Scientist: The target is a thioredoxin family protein from a Myxococcales bacterium: MRPREGETLSAMFDRMHGAAVAEDKRVLVMFSADWCEPCRHIDLELGNSHPASMIGDVRVLEIKEDDWVAAARMDEFNALRRRWEPVMGTYPLVVLLDAQGKRVDEMKEAAERLEAEGVAATLPVWLESSKKR

The starting design is a 76-residue minibinder: NELTKEDILDQVREKVDYLEEQSKNIASKEAFLEFIDALIKYIEEKLKEGDFSEEDRKFLKKAIKRLKKIRKEVKQ

This is the structural model for those sequences.
Amino acid sequence: MRPREGETLSAMFDRMHGAAVAEDKRVLVMFSADWCEPCRHIDLELGNSHPASMIGDVRVLEIKEDDWVAAARMDEFNALRRRWEPVMGTYPLVVLLDAQGKRVDEMKEAAERLEAEGVAATLPVWLESSKKR
Amino acid sequence: NELTKEDILDQVREKVDYLEEQSKNIASKEAFLEFIDALIKYIEEKLKEGDFSEEDRKFLKKAIKRLKKIRKEVKQ
Repeated sequence: MRPREGETLSAMFDRMHGAAVAEDKRVLVMFSADWCEPCRHIDLELGNSHPASMIGDVRVLEIKEDDWVAAARMDEFNALRRRWEPVMGTYPLVVLLDAQGKRVDEMKEAAERLEAEGVAATLPVWLESSKKR
Repeated sequence: NELTKEDILDQVREKVDYLEEQSKNIASKEAFLEFIDALIKYIEEKLKEGDFSEEDRKFLKKAIKRLKKIRKEVKQ
């Protein structure tokens, strides 16, 4: 995910979210870090595609904290993430958004729900099941 | 979208707590150490820029010490 010259992370995200909505795609935003072991497992599932991957009709927008901290733009990372989760110590944070950019589902909650139904909690299974929500 | 002083203190506390908890379960030692160094630099810049109270400055300096300890333990 690359900002345009002078573009904040939030502005870049809004632009990319808007583009996905215009293409009739849902958006999954993922806040991750290279050092994060659970994040690595999700990255392998995504095939290491950056800045965006597709799972069915869902565009996955991954925002790696390492990149923003290294660029001295950590405040922008934290501000965007806080739109959907006030607690900063959750890694990864993976959120499914509606067309207005509101949180409609979250990966941990979805995994608990699917596991209670006896279903494997993988990204494809979750995102297909969430079409009804 | 600007963080308040309270937001900065909260994020530092939460990130350092998480990093301490996860220091034995990391995907990349190199990435972790680079992140620790970058976070220390971030806190140092906030100390230079901000008008934090003495109590808040003490907290931020202690957070740097905690991060340096984590860094030392992971390098071992």

Where do they meet?

Colleague: Two binder helices and nearby loops cover the target's Trp35 loop, its Met88 to Tyr91 loop, and helical residues from Glu65 to Arg82. All structures and outcomes here are computed, not measured.

Scientist: Binder Tyr18, in helix 1, touches target Trp35, Gly89 and Tyr91, hydrogen bonding to Tyr91's backbone. Is Tyr18Val worth keeping?

Colleague: Yes, predicted binding improves, making this the working design. Valine retains Gly89 and Tyr91, while binder Gln22 takes over the hydrogen bond. Position 18 may prefer a nonpolar side chain.

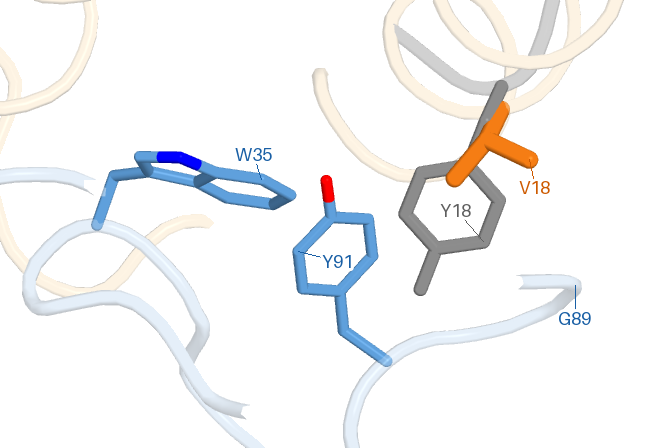
Tyr18Val, with the old side chain gray, the new one orange, and target Trp35, Gly89 and Tyr91 blue. These views use one predicted model apiece and draw its polar contacts as dashes; the description keeps to bonds found in a majority of the models.

Scientist: Binder Glu14 touches target Val87, and Met32 would replace a phenylalanine against target Trp35. How do you rate Glu14Asn with Phe32Met?

Colleague: Positive for predicted affinity, so both carry forward. Asparagine only grazes Val87, and methionine retains Trp35. Neither substitution can be credited alone.

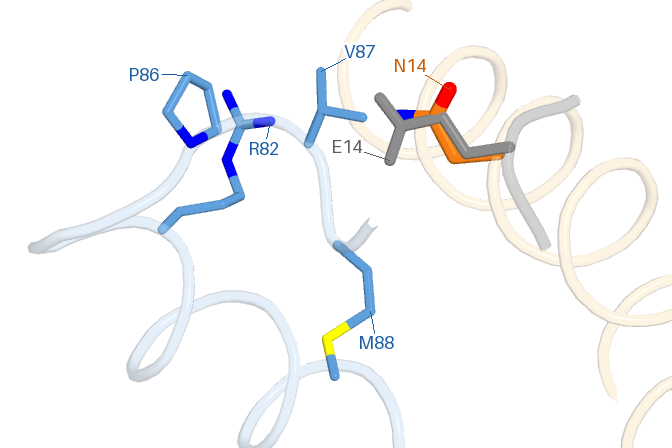
Glu14Asn near target Val87 and Met88.

Scientist: Binder Ala27, in a loop, touches target Trp35 and Arg40, bonding backbone to backbone with Trp35. Binder Lys46 forms a salt bridge with target Asp75. Do Ala27Glu and Lys46Val improve complementarity?

Colleague: No, predicted binding worsens greatly, with no reliable pose. Crowding the loop or losing the bridge could be responsible.

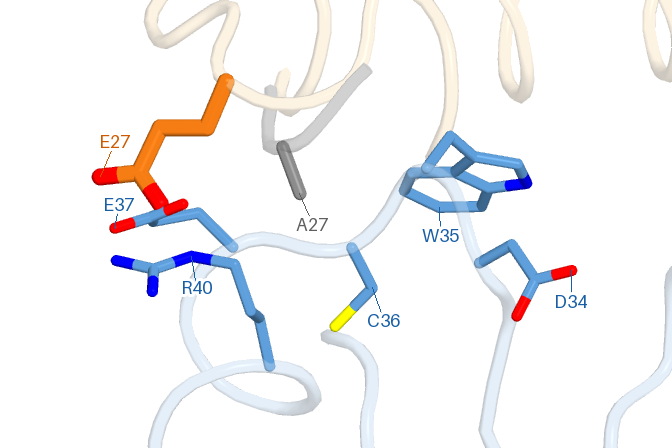
Ala27Glu overlaid on the earlier pose, near target Trp35, Glu37 and Arg40.

Scientist: Binder Asn14 grazes target Val87, and binder Ala38 meets target Val69. Would you keep Asn14Ala with Ala38Val?

Colleague: No, predicted binding declines. Alanine reaches target Met88 and valine adds Ala70, but binder Gln22 loses packing against target Thr90 and Tyr91, perhaps outweighing those gains.

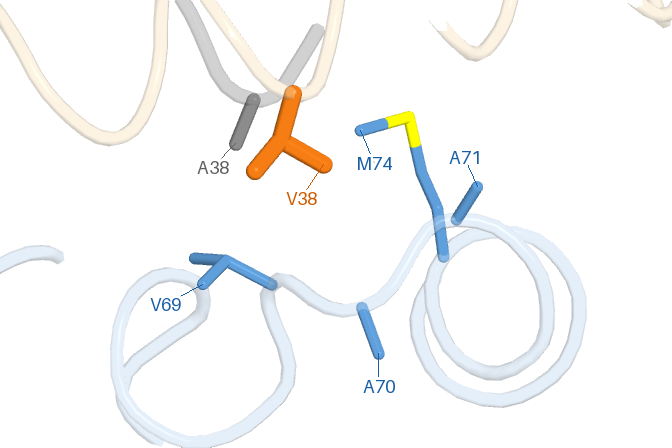
Ala38Val near target Val69 and Ala70.

Scientist: Binder Leu3 touches target Asp75, and binder Ala27 sits against target Trp35 and Arg40. How do Leu3Ala and Ala27Gly rate?

Colleague: Strongly negative, by prediction. Alanine retains Asp75, while glycine keeps only the backbone bond. Lost packing and a floppier loop may contribute.

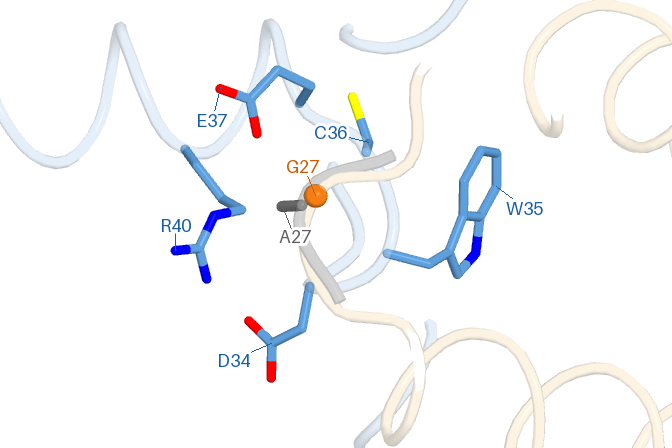
Ala27Gly near target Trp35 and Arg40.

Scientist: Binder Val18 touches target Gly89 and Tyr91, and binder Leu19 meets target Trp35. Do Val18His and Leu19Val improve the fit?

Colleague: No, modelled binding is far worse. Histidine contacts target Trp35, Thr90 and Tyr91, and valine retains Trp35, but binder Gln22 loses its hydrogen bond. A polar ring may suit this spot poorly.

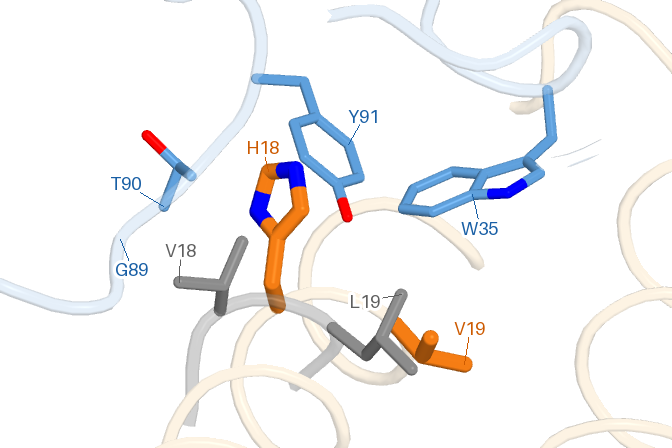
Val18His and Leu19Val near target Trp35, Thr90 and Tyr91.

Scientist: Binder Gln22 contacts target Trp35, Thr90 and Tyr91, while binder Leu39 covers target Met74. Are Gln22Asn and Leu39Glu worth adopting?

Colleague: No, predicted binding declines. Asparagine keeps only Trp35, and glutamate finds no stable partner. The shorter amide probably lacks reach, and a charge suits methionine poorly.

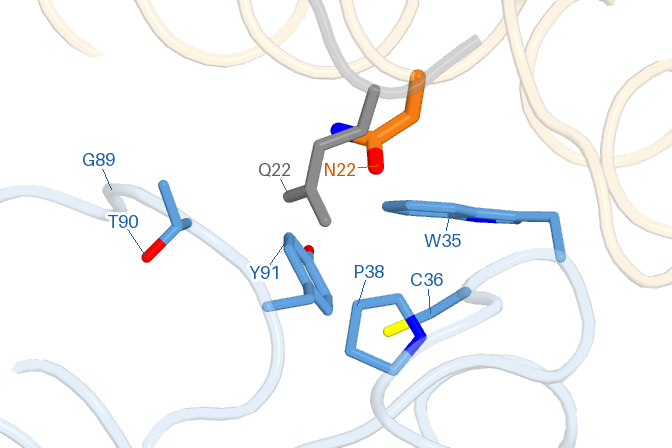
Gln22Asn near target Trp35, Thr90 and Tyr91.

Scientist: Binder Leu19, Ala27 and Met32 touch target Trp35, and binder Lys46 pairs with target Asp75. Rate Leu19Tyr, Ala27Asn, Met32Glu and Lys46Glu together.

Colleague: Strongly negative in the prediction, with no dependable placement. Plausibly, Trp35 loses its nonpolar surroundings while Asp75 faces a like charge.

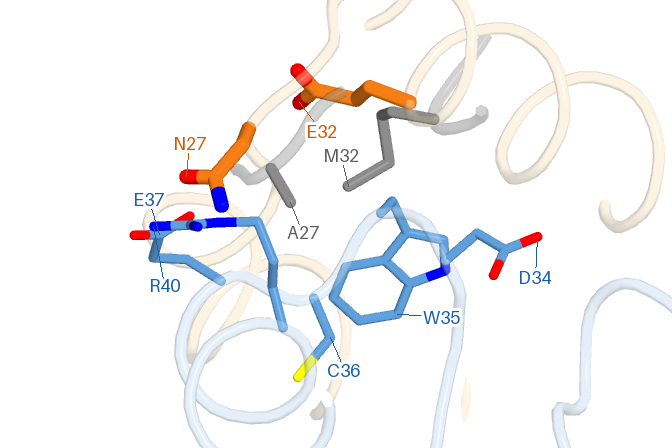
Ala27Asn and Met32Glu overlaid on the earlier pose, near target Asp34 and Trp35.

Scientist: Binder Asp7, Gln11 and Leu19 contact target Arg82, Asn78 and Trp35 respectively, and binder Tyr42 meets target Met74 and Asp75. Do Asp7Met, Gln11Asn, Leu19Met and Tyr42Ile improve complementarity?

Colleague: No, predicted binding is about unchanged, so the working design stays. The methionines retain Arg82 and Trp35, asparagine hydrogen bonds to target Arg81 and Arg82, and isoleucine touches target Val69, Ala72 and Met74. New contacts may offset lost polar bonds.

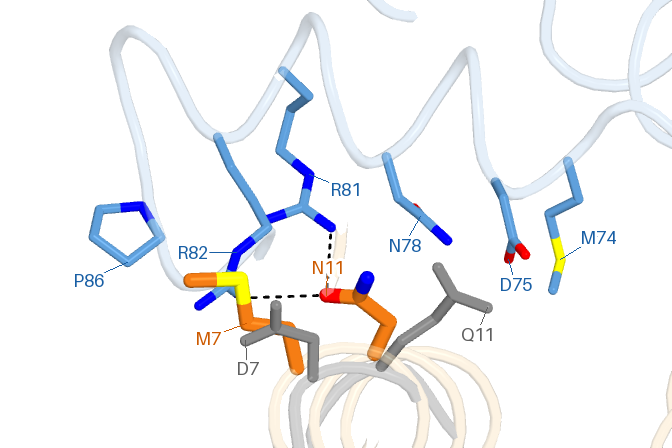
Gln11Asn and Asp7Met near target Asn78, Arg81 and Arg82.

Scientist: Binder Val18 rests on target Gly89 and Tyr91, and binder Lys46 bridges to target Asp75. Would you keep Val18Gly with Lys46Arg?

Colleague: No, computed binding declines. Neither new residue holds a contact. Glycine has no side chain to pack, and charge alone apparently cannot preserve the bridge.

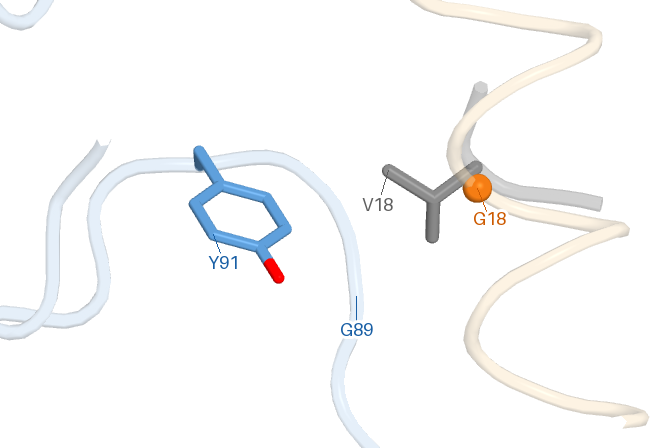
Val18Gly near target Gly89 and Tyr91.

Scientist: Binder Leu3 touches target Asp75, and binder Ala31 meets target Asp34 and Trp35. How do Leu3Phe and Ala31Pro rate?

Colleague: Strongly negative for predicted affinity, although those contacts persist and phenylalanine adds target Asn78. Proline may strain helix 2, or the larger ring may shift the binder.

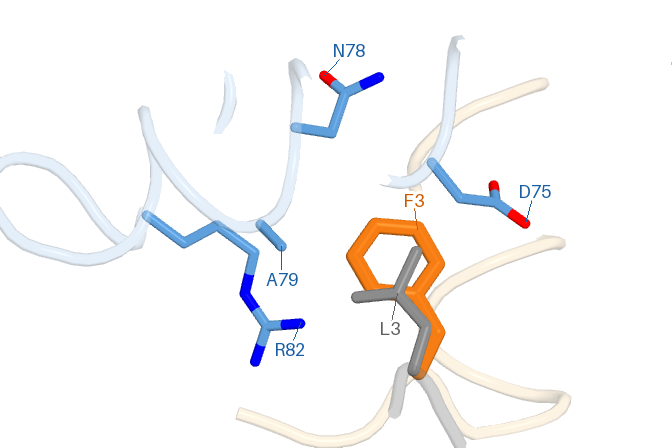
Leu3Phe near target Asp75 and Asn78.

Scientist: Binder Asn25 touches target Glu37, while binder Phe35 spans target Trp35, Glu65, Asp66 and Val69. Do Asn25Lys and Phe35Lys improve the fit?

Colleague: No, predicted binding falls sharply, and the pose is uncertain. Despite the nearby acids, lysine probably cannot replace the ring's broad packing.

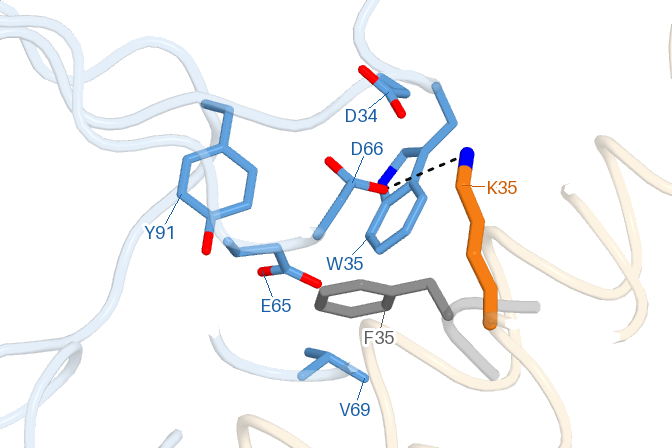
Phe35Lys near target Trp35, Glu65 and Val69.

Scientist: Binder Asp7, Gln22 and Tyr42 make polar bonds to target Arg82, Tyr91 and Asp75 respectively, and binder Phe35 adjoins target Trp35. Are Asp7Asn, Gln22Asn, Phe35Arg and Tyr42Pro worth keeping?

Colleague: No, predicted binding declines steeply, with no convincing pose. This mutant removes two aromatic rings and puts proline within helix 2, and either could hurt.

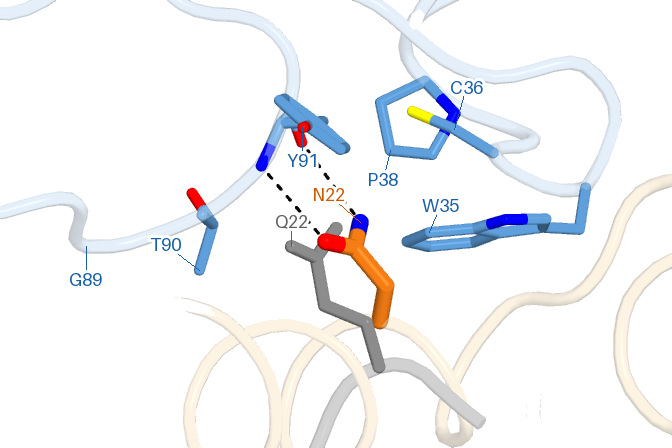
Gln22Asn near target Trp35, Pro38 and Tyr91.

Scientist: Binder Asp7 forms a salt bridge with target Arg82, and binder Leu19 touches target Trp35. Rate Asp7Met with Leu19Val.

Colleague: Null, most likely, for predicted affinity, so neither is kept. Methionine lies against Arg82, and valine loses steady contact. This tolerance suggests histidine was the main problem in the Val18His mutant.

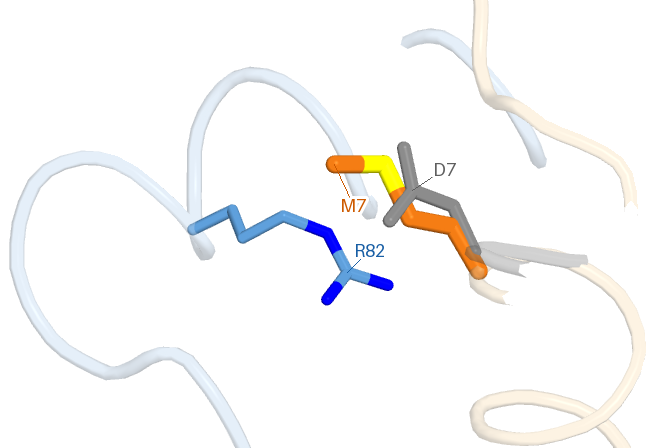
Asp7Met near target Arg82.

Scientist: Binder Asn1, Asp10 and Glu45 lack stable target contacts, while binder Val18 touches target Gly89 and Tyr91. Do Asn1Gln, Asp10Glu, Val18Phe and Glu45Phe improve complementarity?

Colleague: Yes, predicted binding improves, and all four join the working design. Binder Phe18 packs against target Trp35, Cys36, Pro38 and Tyr91, and binder Glu10 hydrogen bonds to target Met88's backbone. Binder Gln1 only brushes the target, and Phe45 makes no lasting contact. Positions 10 and 18 seem the likeliest contributors, though neither is isolated.

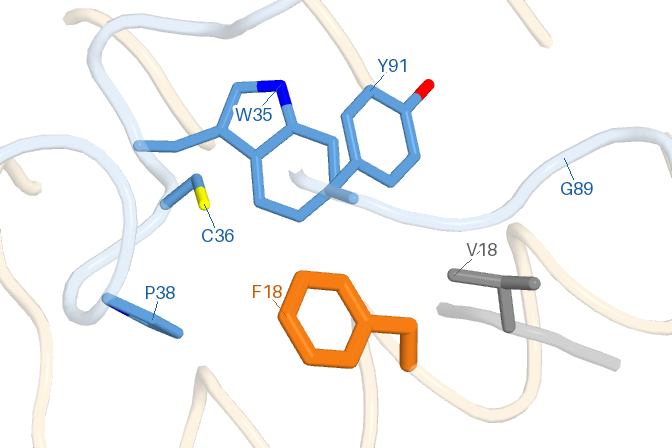
Val18Phe near target Trp35, Cys36, Pro38 and Tyr91.

Scientist: Binder Gln22 now touches target Trp35 and bonds to Glu37's backbone. Binder Gln1 grazes target Ala79, Arg82 and Arg83, while binder Ala27 and Lys46 meet target Glu37 and Asp75 respectively. Would you keep Gln1Tyr, Gln22Leu, Ala27Tyr and Lys46Ser?

Colleague: No, predicted binding is far worse, without a trustworthy pose. Lost polar bonds and a crowded loop are plausible causes.

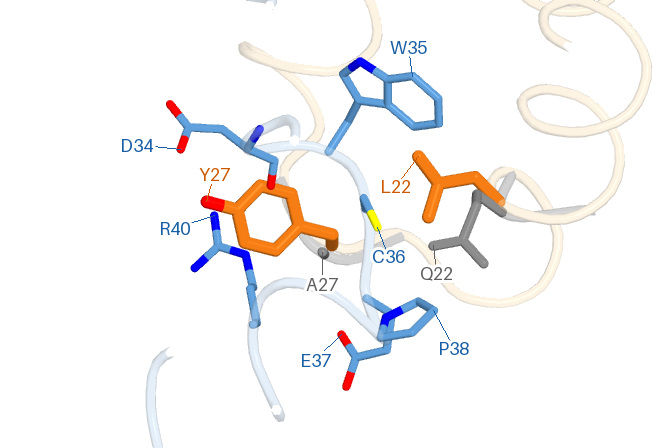
Ala27Tyr and Gln22Leu overlaid on the earlier pose, near target Trp35 and Glu37.

Scientist: Binder Gln11 contacts target Asn78 and Met88. Binder Leu19, Met32 and Phe35 surround target Trp35, the ring also touching target Glu65, Val69 and Met74. Rate Gln11Met, Leu19Val, Met32Leu and Phe35Tyr.

Colleague: Roughly null, by prediction, so none is adopted. Most packing persists, and tyrosine hydrogen bonds to target Glu65 and Tyr91, perhaps offsetting the lost bond to Asn78.

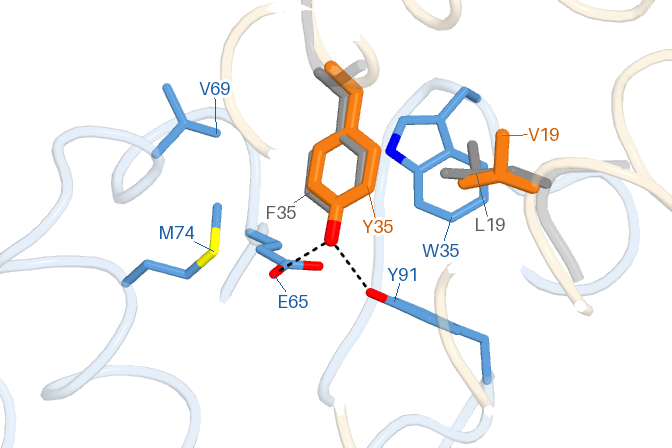
Phe35Tyr and Leu19Val near target Trp35, Glu65 and Tyr91.

Scientist: Which design is best overall?

Colleague: The one carrying Asn1Gln, Asp10Glu, Glu14Asn, Tyr18Phe, Phe32Met and Glu45Phe. It has a confidently modelled interface and far better predicted binding than the start: QELTKEDILEQVRNKVDFLEEQSKNIASKEAMLEFIDALIKYIEFKLKEGDFSEEDRKFLKKAIKRLKKIRKEVKQ

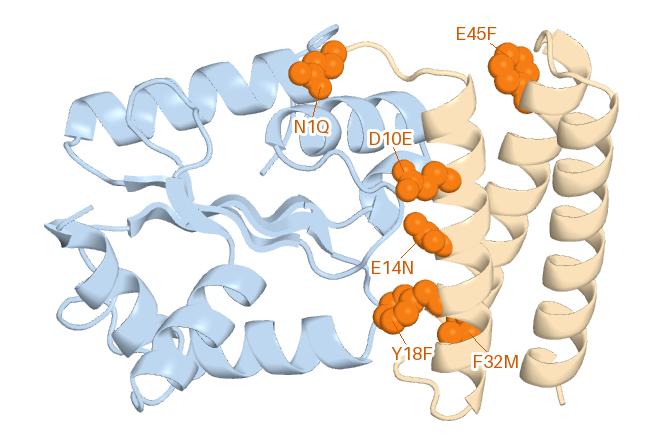
The final complex, with the target pale blue, the binder pale orange and substituted side chains as orange spheres.

Scientist: What does this target want from a binder?

Colleague: The predictions favor nonpolar packing around target Trp35, from phenylalanine at binder position 18, an aromatic ring at 35, and methionine or leucine at 32. Around that core, they favor binder Glu10, Asn14 and Gln22 bonding to target loop backbones, binder Lys15 and Lys46 pairing with target Glu65 and Asp75, and binder Leu39 covering target Met74. Binder positions 7, 11 and 19 appear tolerant.

Most substitutions come in groups, so individual blame is uncertain. Still, the predictions favor keeping binder Ala27 and Lys46, and avoiding glycine or histidine at 18, charges at 32, 35 and 39, and proline in helix 2.